# Side-chain changes in a nanobody against a syntaxin N-terminal domain

The nanobody covered a largely helical surface of a Bradyrhizobium syntaxin N-terminal domain-containing protein, where a hydrophobic patch lay among polar and charged side chains. All structures and outcomes here were computed, with nothing measured in a laboratory.

Target sequence: MTELEVIAKNILGLKQLLRVAWEDLGSTHLGLSERREIRSQMRRAAADLHHALQDFQDEHDRLRKLHAEKCEKEAPRRVKLRLVD

Starting nanobody: QVQLVESGGSLVQPGGSLRLSCAASGRTSRINSMGWFRQAPGKEREFVAAISRNVPFANYADSAKGRFTLSRDNTKNTVYLQMNSLKPDDTAVYYCAASRLYINDDGLDDVDYWGQGTQVTVSS

Computed backbone of the complex, before any changes:
Amino acid sequence: MTELEVIAKNILGLKQLLRVAWEDLGSTHLGLSERREIRSQMRRAAADLHHALQDFQDEHDRLRKLHAEKCEKEAPRRVKLRLVD
Amino acid sequence: QVQLVESGGSLVQPGGSLRLSCAASGRTSRINSMGWFRQAPGKEREFVAAISRNVPFANYADSAKGRFTLSRDNTKNTVYLQMNSLKPDDTAVYYCAASRLYINDDGLDDVDYWGQGTQVTVSS
Repeated sequence: MTELEVIAKNILGLKQLLRVAWEDLGSTHLGLSERREIRSQMRRAAADLHHALQDFQDEHDRLRKLHAEKCEKEAPRRVKLRLVD
Repeated sequence: QVQLVESGGSLVQPGGSLRLSCAASGRTSRINSMGWFRQAPGKEREFVAAISRNVPFANYADSAKGRFTLSRDNTKNTVYLQMNSLKPDDTAVYYCAASRLYINDDGLDDVDYWGQGTQVTVSS
């Protein structure tokens, strides 16, 4: 599994986890202490999602740069040849 | 790169309780979930429980629900499995597992690191 695939799976996983936590806040008998804890964890998970989205862009840019560098190194180098033969 | 060290495996009587610990060390910044698998003699390794970074709940296999509780000490990269009402069927080597992935509905699909295992034996 590539690094980009790992980040993408984690983005999807974090989105699902945030959805479930949001439903828990809205649908259950929770005291103030439990609600604070869920909200605190949701803020941290949302920060993780933000960082994962940035990591996805950074890894995509890294791969694009590496591909471009590979193409430059593999480009034919023309040595000026004598045309008499 | 990451080492997982389990402890707490023992011989206990049916109905007894046991607490397993797993501490992660090394390059742990990329670990997003930790949990436990077990393997009884002659059987395939099976998922028991796992918890993700910054998530308020753990996932449990059906066989563990109601009897086992997974908790995490965020300051130590350590997870604990409290096992109550133990049965002979719980006899197995228990393995700590860690992944770069957050857990899903099926638990940990892609385990990146395994511990060496700790033996739990439930026998009268």

Residues are numbered sequentially along each chain, without an antibody numbering scheme. Initially, the binder's CDR1 reached target Glu3, CDR2 lay against Leu17, Gln41, Arg44 and Asp48, and CDR3 followed the target from Met1 to Leu17 and also reached Asp48. Each candidate was made from, and compared with, the best design so far, called the incumbent.

## R53Y

The binder with R53Y was predicted to underperform the incumbent by a wide margin. Arg53 in CDR2 had only grazed target Asp48, but with tyrosine the complex could not be modelled reliably. Losing a positive charge near that carboxylate may have mattered.

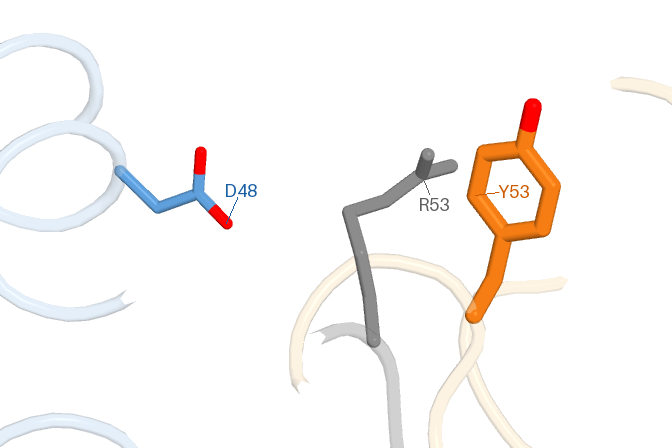
R53Y beside target Asp48, with the old side chain gray, the new one orange and target residues blue. Each close-up shows one of several predicted models, with close polar atoms joined by dashes; the text follows the consensus of the predictions, so the two can differ.

## V55I

With V55I, predicted binding rose sharply. Both side chains rested against target Leu17, while neighboring CDR2 residues shifted: Pro56 exchanged target Gln41 for Ala21 and Met42, and Phe57 gained Ala21. The extra methylene probably seated the loop better on the hydrophobic patch. This candidate became the incumbent.

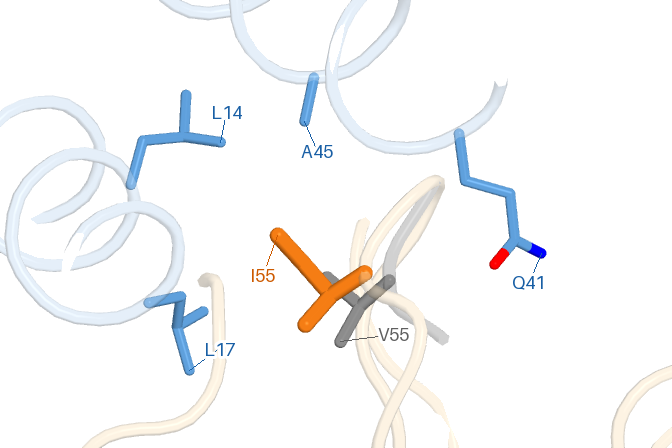
V55I with target Leu14, Leu17, Gln41 and Ala45.

## F57Y

Variant F57Y showed far lower computed affinity than the incumbent. Phe57 in CDR2 had covered target Leu17, Val20 and Ala21, whereas tyrosine held no lasting contact, and binder Pro56 lost target Met42. In this background, the added hydroxyl may have unsettled the ring's nonpolar fit.

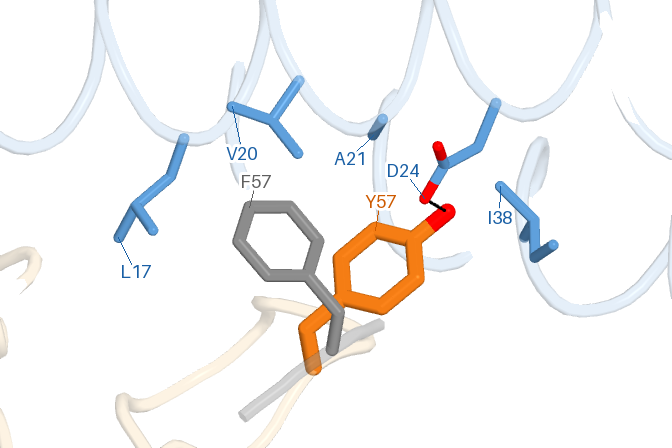
F57Y with target Leu17, Val20, Ala21, Asp24 and Ile38.

## N104I

N104I appeared to improve predicted binding. Neither asparagine nor isoleucine at this CDR3 position touched the target consistently. However, binder Ile103 gained target Gly13, while Pro56 lost Ala21 and Phe57 lost Leu17. The benefit was presumably indirect, perhaps through loop shape. The incumbent now carried both V55I and N104I.

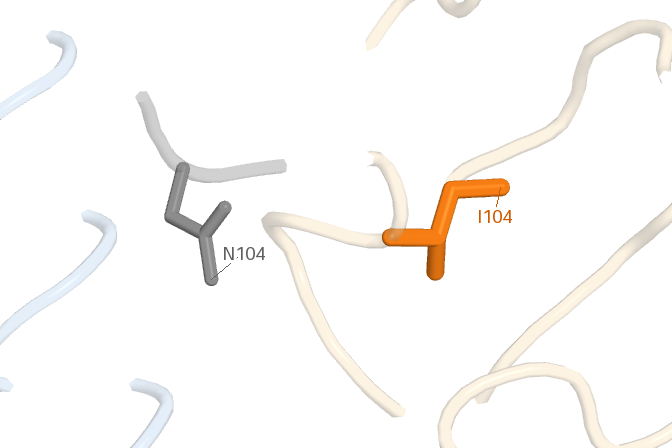
N104I, with the old binder superimposed on the new pose and no target residue near enough to draw.

## Y102F

Versus the incumbent, Y102F was predicted to bind worse. In CDR3, phenylalanine preserved the backbone hydrogen bond to target Asn10 and the packing against Asn10, Leu14 and Leu17. It also touched target Asp48, but could not hydrogen-bond to it as tyrosine had. The missing hydroxyl was the likely cause, although CDR2 contacts shifted too.

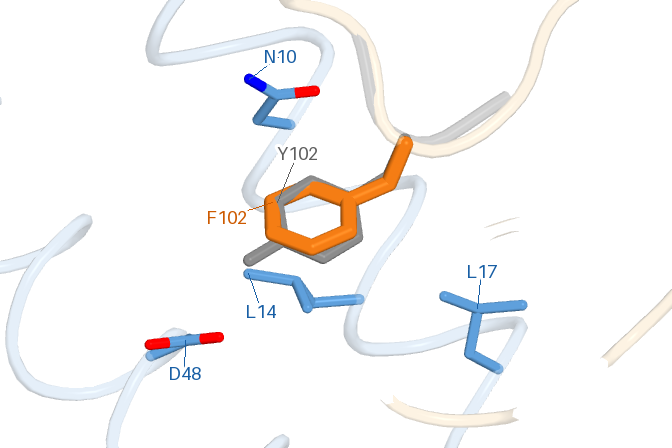
Y102F with target Asn10, Leu14, Leu17 and Asp48.

## F57Y in the N104I background

Following F57Y, the binder was expected to hold the target about as tightly as the incumbent, which was retained. Phe57 now lay against target Ala21 and Asp24, and tyrosine moved to Leu17 and Val20. Binder Ile55 gained target Leu18 and Ala21, perhaps offsetting the loss of Asn54's hydrogen bond to Arg44 and Pro56's contacts with Ile38 and Met42. The effect of this change thus seemed to depend on its background.

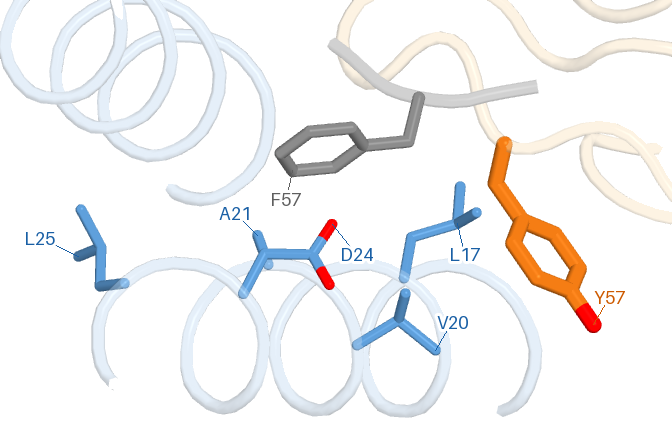
F57Y with target Leu17, Val20, Ala21, Asp24 and Leu25.

## R53L

The R53L candidate fell short of the incumbent in predicted binding. Leucine gave up arginine's marginal contact with target Asp48, and binder Asn54 lost its hold on target Arg44 and Ala45. Since both uncharged replacements fared poorly, Arg53 may have supplied favorable charge or supported the loop.

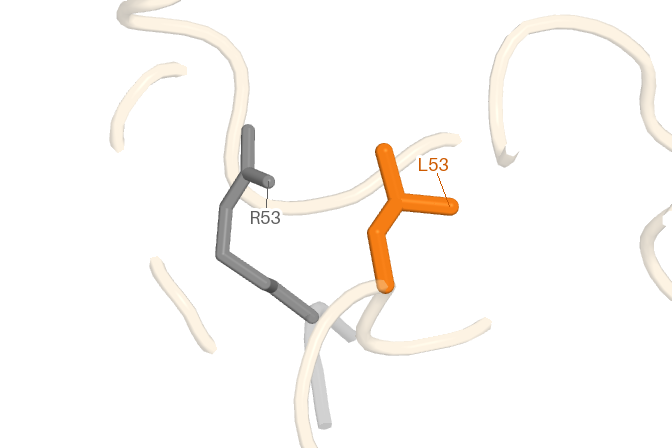
R53L, with the old binder overlaid on the new pose and no target residue within drawing distance.

## I103Y

When I103Y was made, computed binding dropped steeply. Ile103 in CDR3 had fitted against target Gly13 and Leu17, whereas tyrosine merely brushed Gly13. Glycine leaves a shallow hollow on a helix, which probably suited a compact aliphatic group better than a long aromatic one.

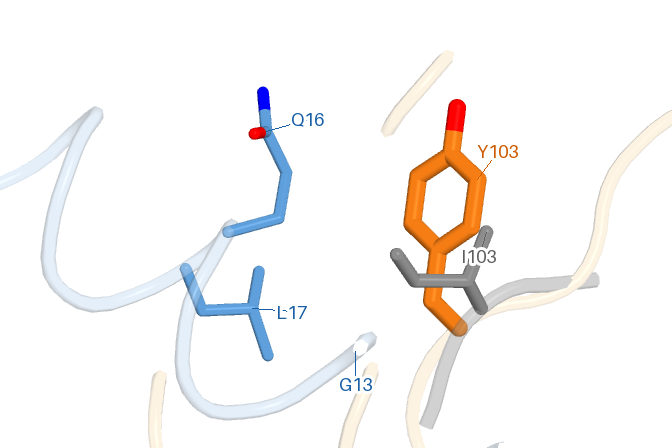
I103Y with target Gly13, Gln16 and Leu17.

## I55W

For variant I55W, predicted affinity decreased greatly relative to the incumbent. Tryptophan kept target Leu17 and added Ala21 and Gln41, but binder Asn54 lost its hydrogen bond to Arg44 and contact with Ala45, and Pro56 lost Ile38. A site that favored isoleucine over valine apparently could not take an indole without disturbing the loop.

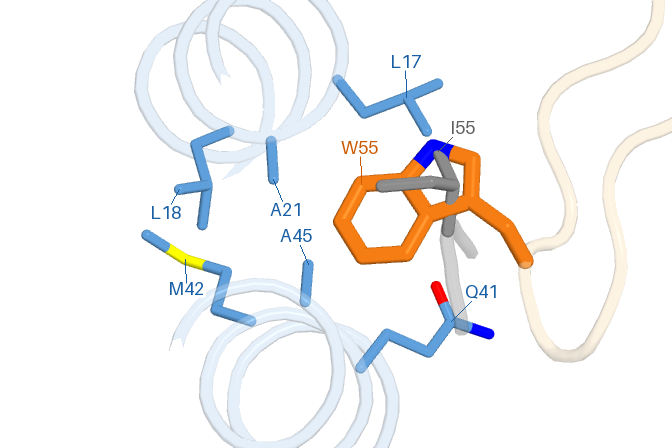
I55W with target Leu17, Leu18, Ala21, Gln41, Met42 and Ala45.

## S52T

S52T appeared to impair binding in the prediction. Threonine turned serine's glancing contact with target Leu17 into closer packing, while binder Pro56 moved from target Ile38 and Met42 to Gln41. The added methyl may have crowded CDR2, though the contacts did not settle the cause.

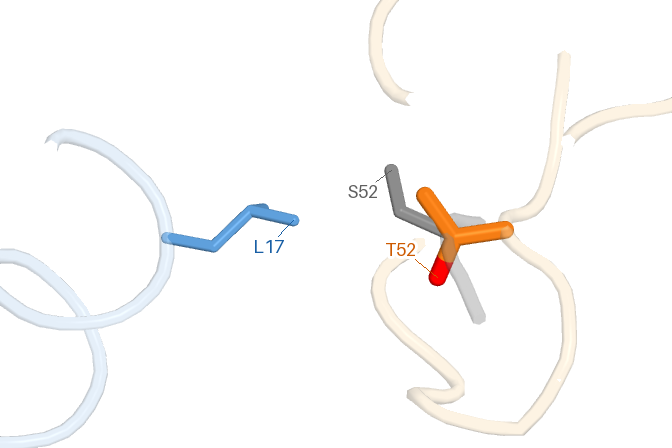
S52T beside target Leu17.

## P56W

Compared with the incumbent, P56W bound less well in the model. Pro56 had met target Ile38 and Met42, but tryptophan kept only Ile38, and binder Phe57 lost target Ala21. Proline's small, rigid ring probably both fitted this spot and constrained the CDR2 backbone.

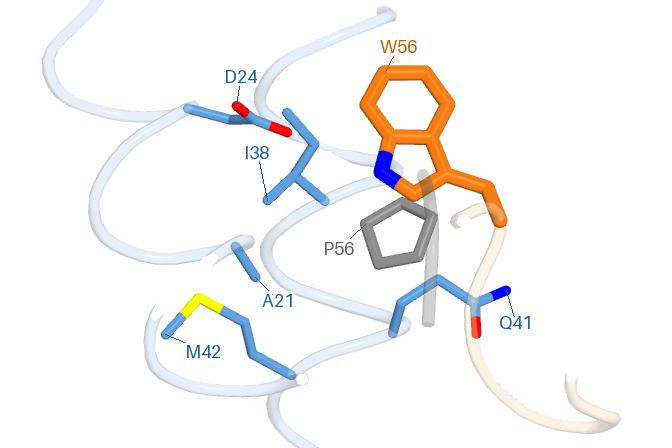
P56W with target Ala21, Asp24, Ile38, Gln41 and Met42.

## N32D

After N32D, the binder was expected to hold the target far less tightly. Asn32 in CDR1 had lightly touched target Asn10, and aspartate made no persistent contact. So small a loss hardly explained the result, although introducing a charge at the interface margin might have been costly.

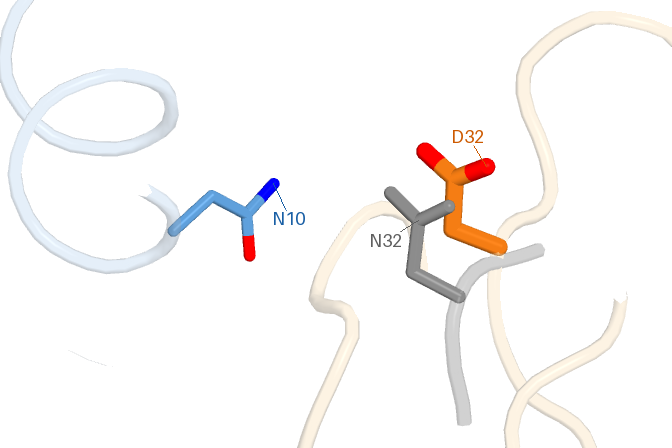
N32D beside target Asn10.

## R100K

The binder with R100K roughly matched the incumbent in predicted binding and did not replace it. Like arginine, lysine at this CDR3 position lay against target Val6 and hydrogen-bonded through its backbone to Asn10. The guanidinium group therefore seemed dispensable when another long, positive side chain took its place.

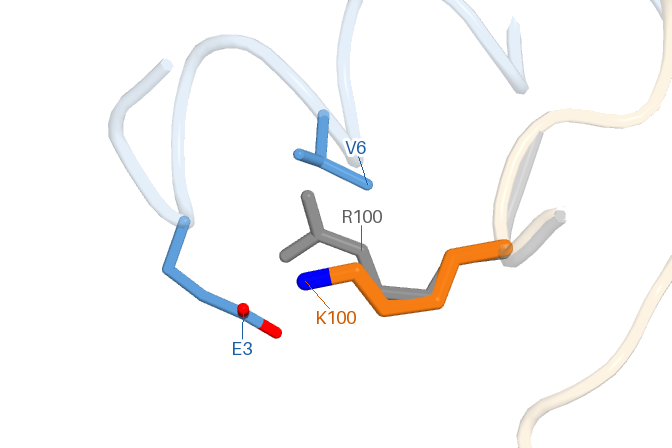
R100K with target Glu3 and Val6.

## L101K

On making L101K, predicted binding fell drastically. Leu101 in CDR3 had nestled among target Met1, Val6 and Lys9, and the lysine variant yielded no dependable model of the complex. A positive charge was presumably ill suited to a nonpolar site beside another lysine.

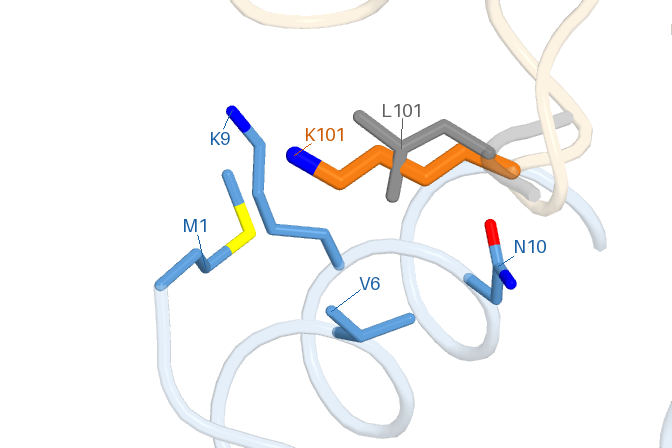
L101K, with the variant overlaid on the earlier design's pose, near target Met1, Val6, Lys9 and Asn10.

## R100M

Variant R100M had lower computed affinity than the incumbent. The backbone hydrogen bond to target Asn10 survived, but the contact with Val6 did not. Because lysine had been tolerated, either that packing or a positive charge near target Glu3 probably contributed.

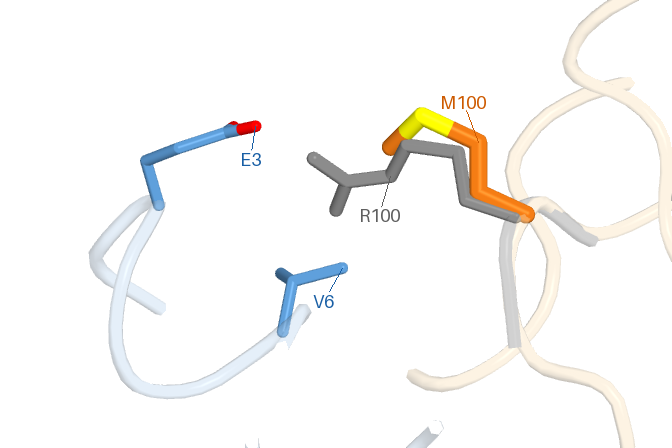
R100M with target Glu3 and Val6.

## L101W

L101W appeared to weaken predicted binding severely. Leucine's contacts with target Met1, Val6 and Lys9 gave way to a complex that could not be placed with confidence. Together with the lysine result, this suggested that the site needed the right size as well as hydrophobicity.

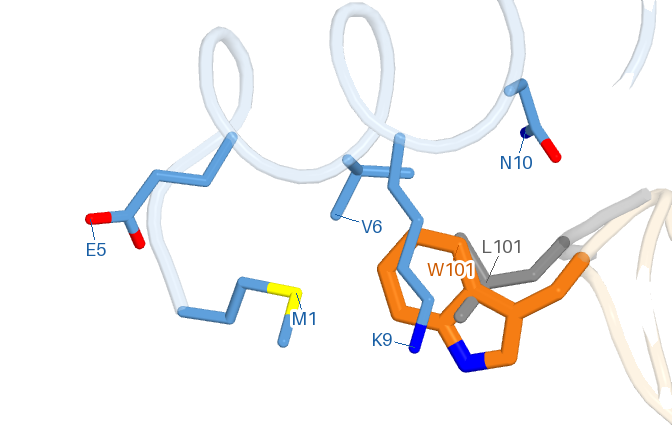
L101W with target Met1, Glu5, Val6, Lys9 and Asn10.

## What the target wants from a binder

The best design carried V55I and N104I and was predicted to bind far better than the starting nanobody, with a confidently modelled interface.

Final nanobody: QVQLVESGGSLVQPGGSLRLSCAASGRTSRINSMGWFRQAPGKEREFVAAISRNIPFANYADSAKGRFTLSRDNTKNTVYLQMNSLKPDDTAVYYCAASRLYIIDDGLDDVDYWGQGTQVTVSS

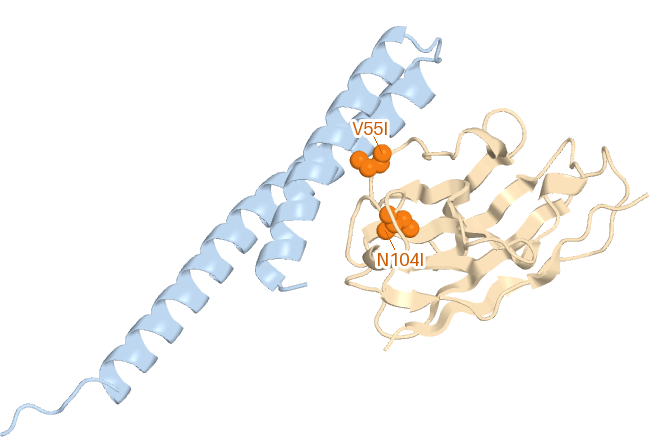
The final complex, with the target pale blue, the binder pale orange and side chains differing from the start shown as orange spheres.

The predictions favored closely fitted hydrophobic side chains: binder Ile55 on target Leu17, Pro56 on Ile38 and Met42, Leu101 among Met1, Val6 and Lys9, and Ile103 over Gly13 and Leu17. Phenylalanine was the safer ring at binder position 57, and isoleucine was preferred to asparagine at 104 despite lacking direct contact.

Among polar features, they favored binder Tyr102, with its ring on target Leu14 and Leu17 and its hydroxyl at Asp48, and a long, positive side chain at binder position 100. Binder Asn54 hydrogen-bonded to target Arg44 and Asp48, while Arg30 and Asp110 formed salt bridges with target Glu3 and Lys9, respectively, though these binder positions were never varied.

The predictions argued against tryptophan at binder positions 55, 56 and 101, tyrosine at 103 and lysine at 101. They also favored retaining binder Asn32, Ser52 and Arg53, which made little contact with the target yet tolerated none of the replacements tried.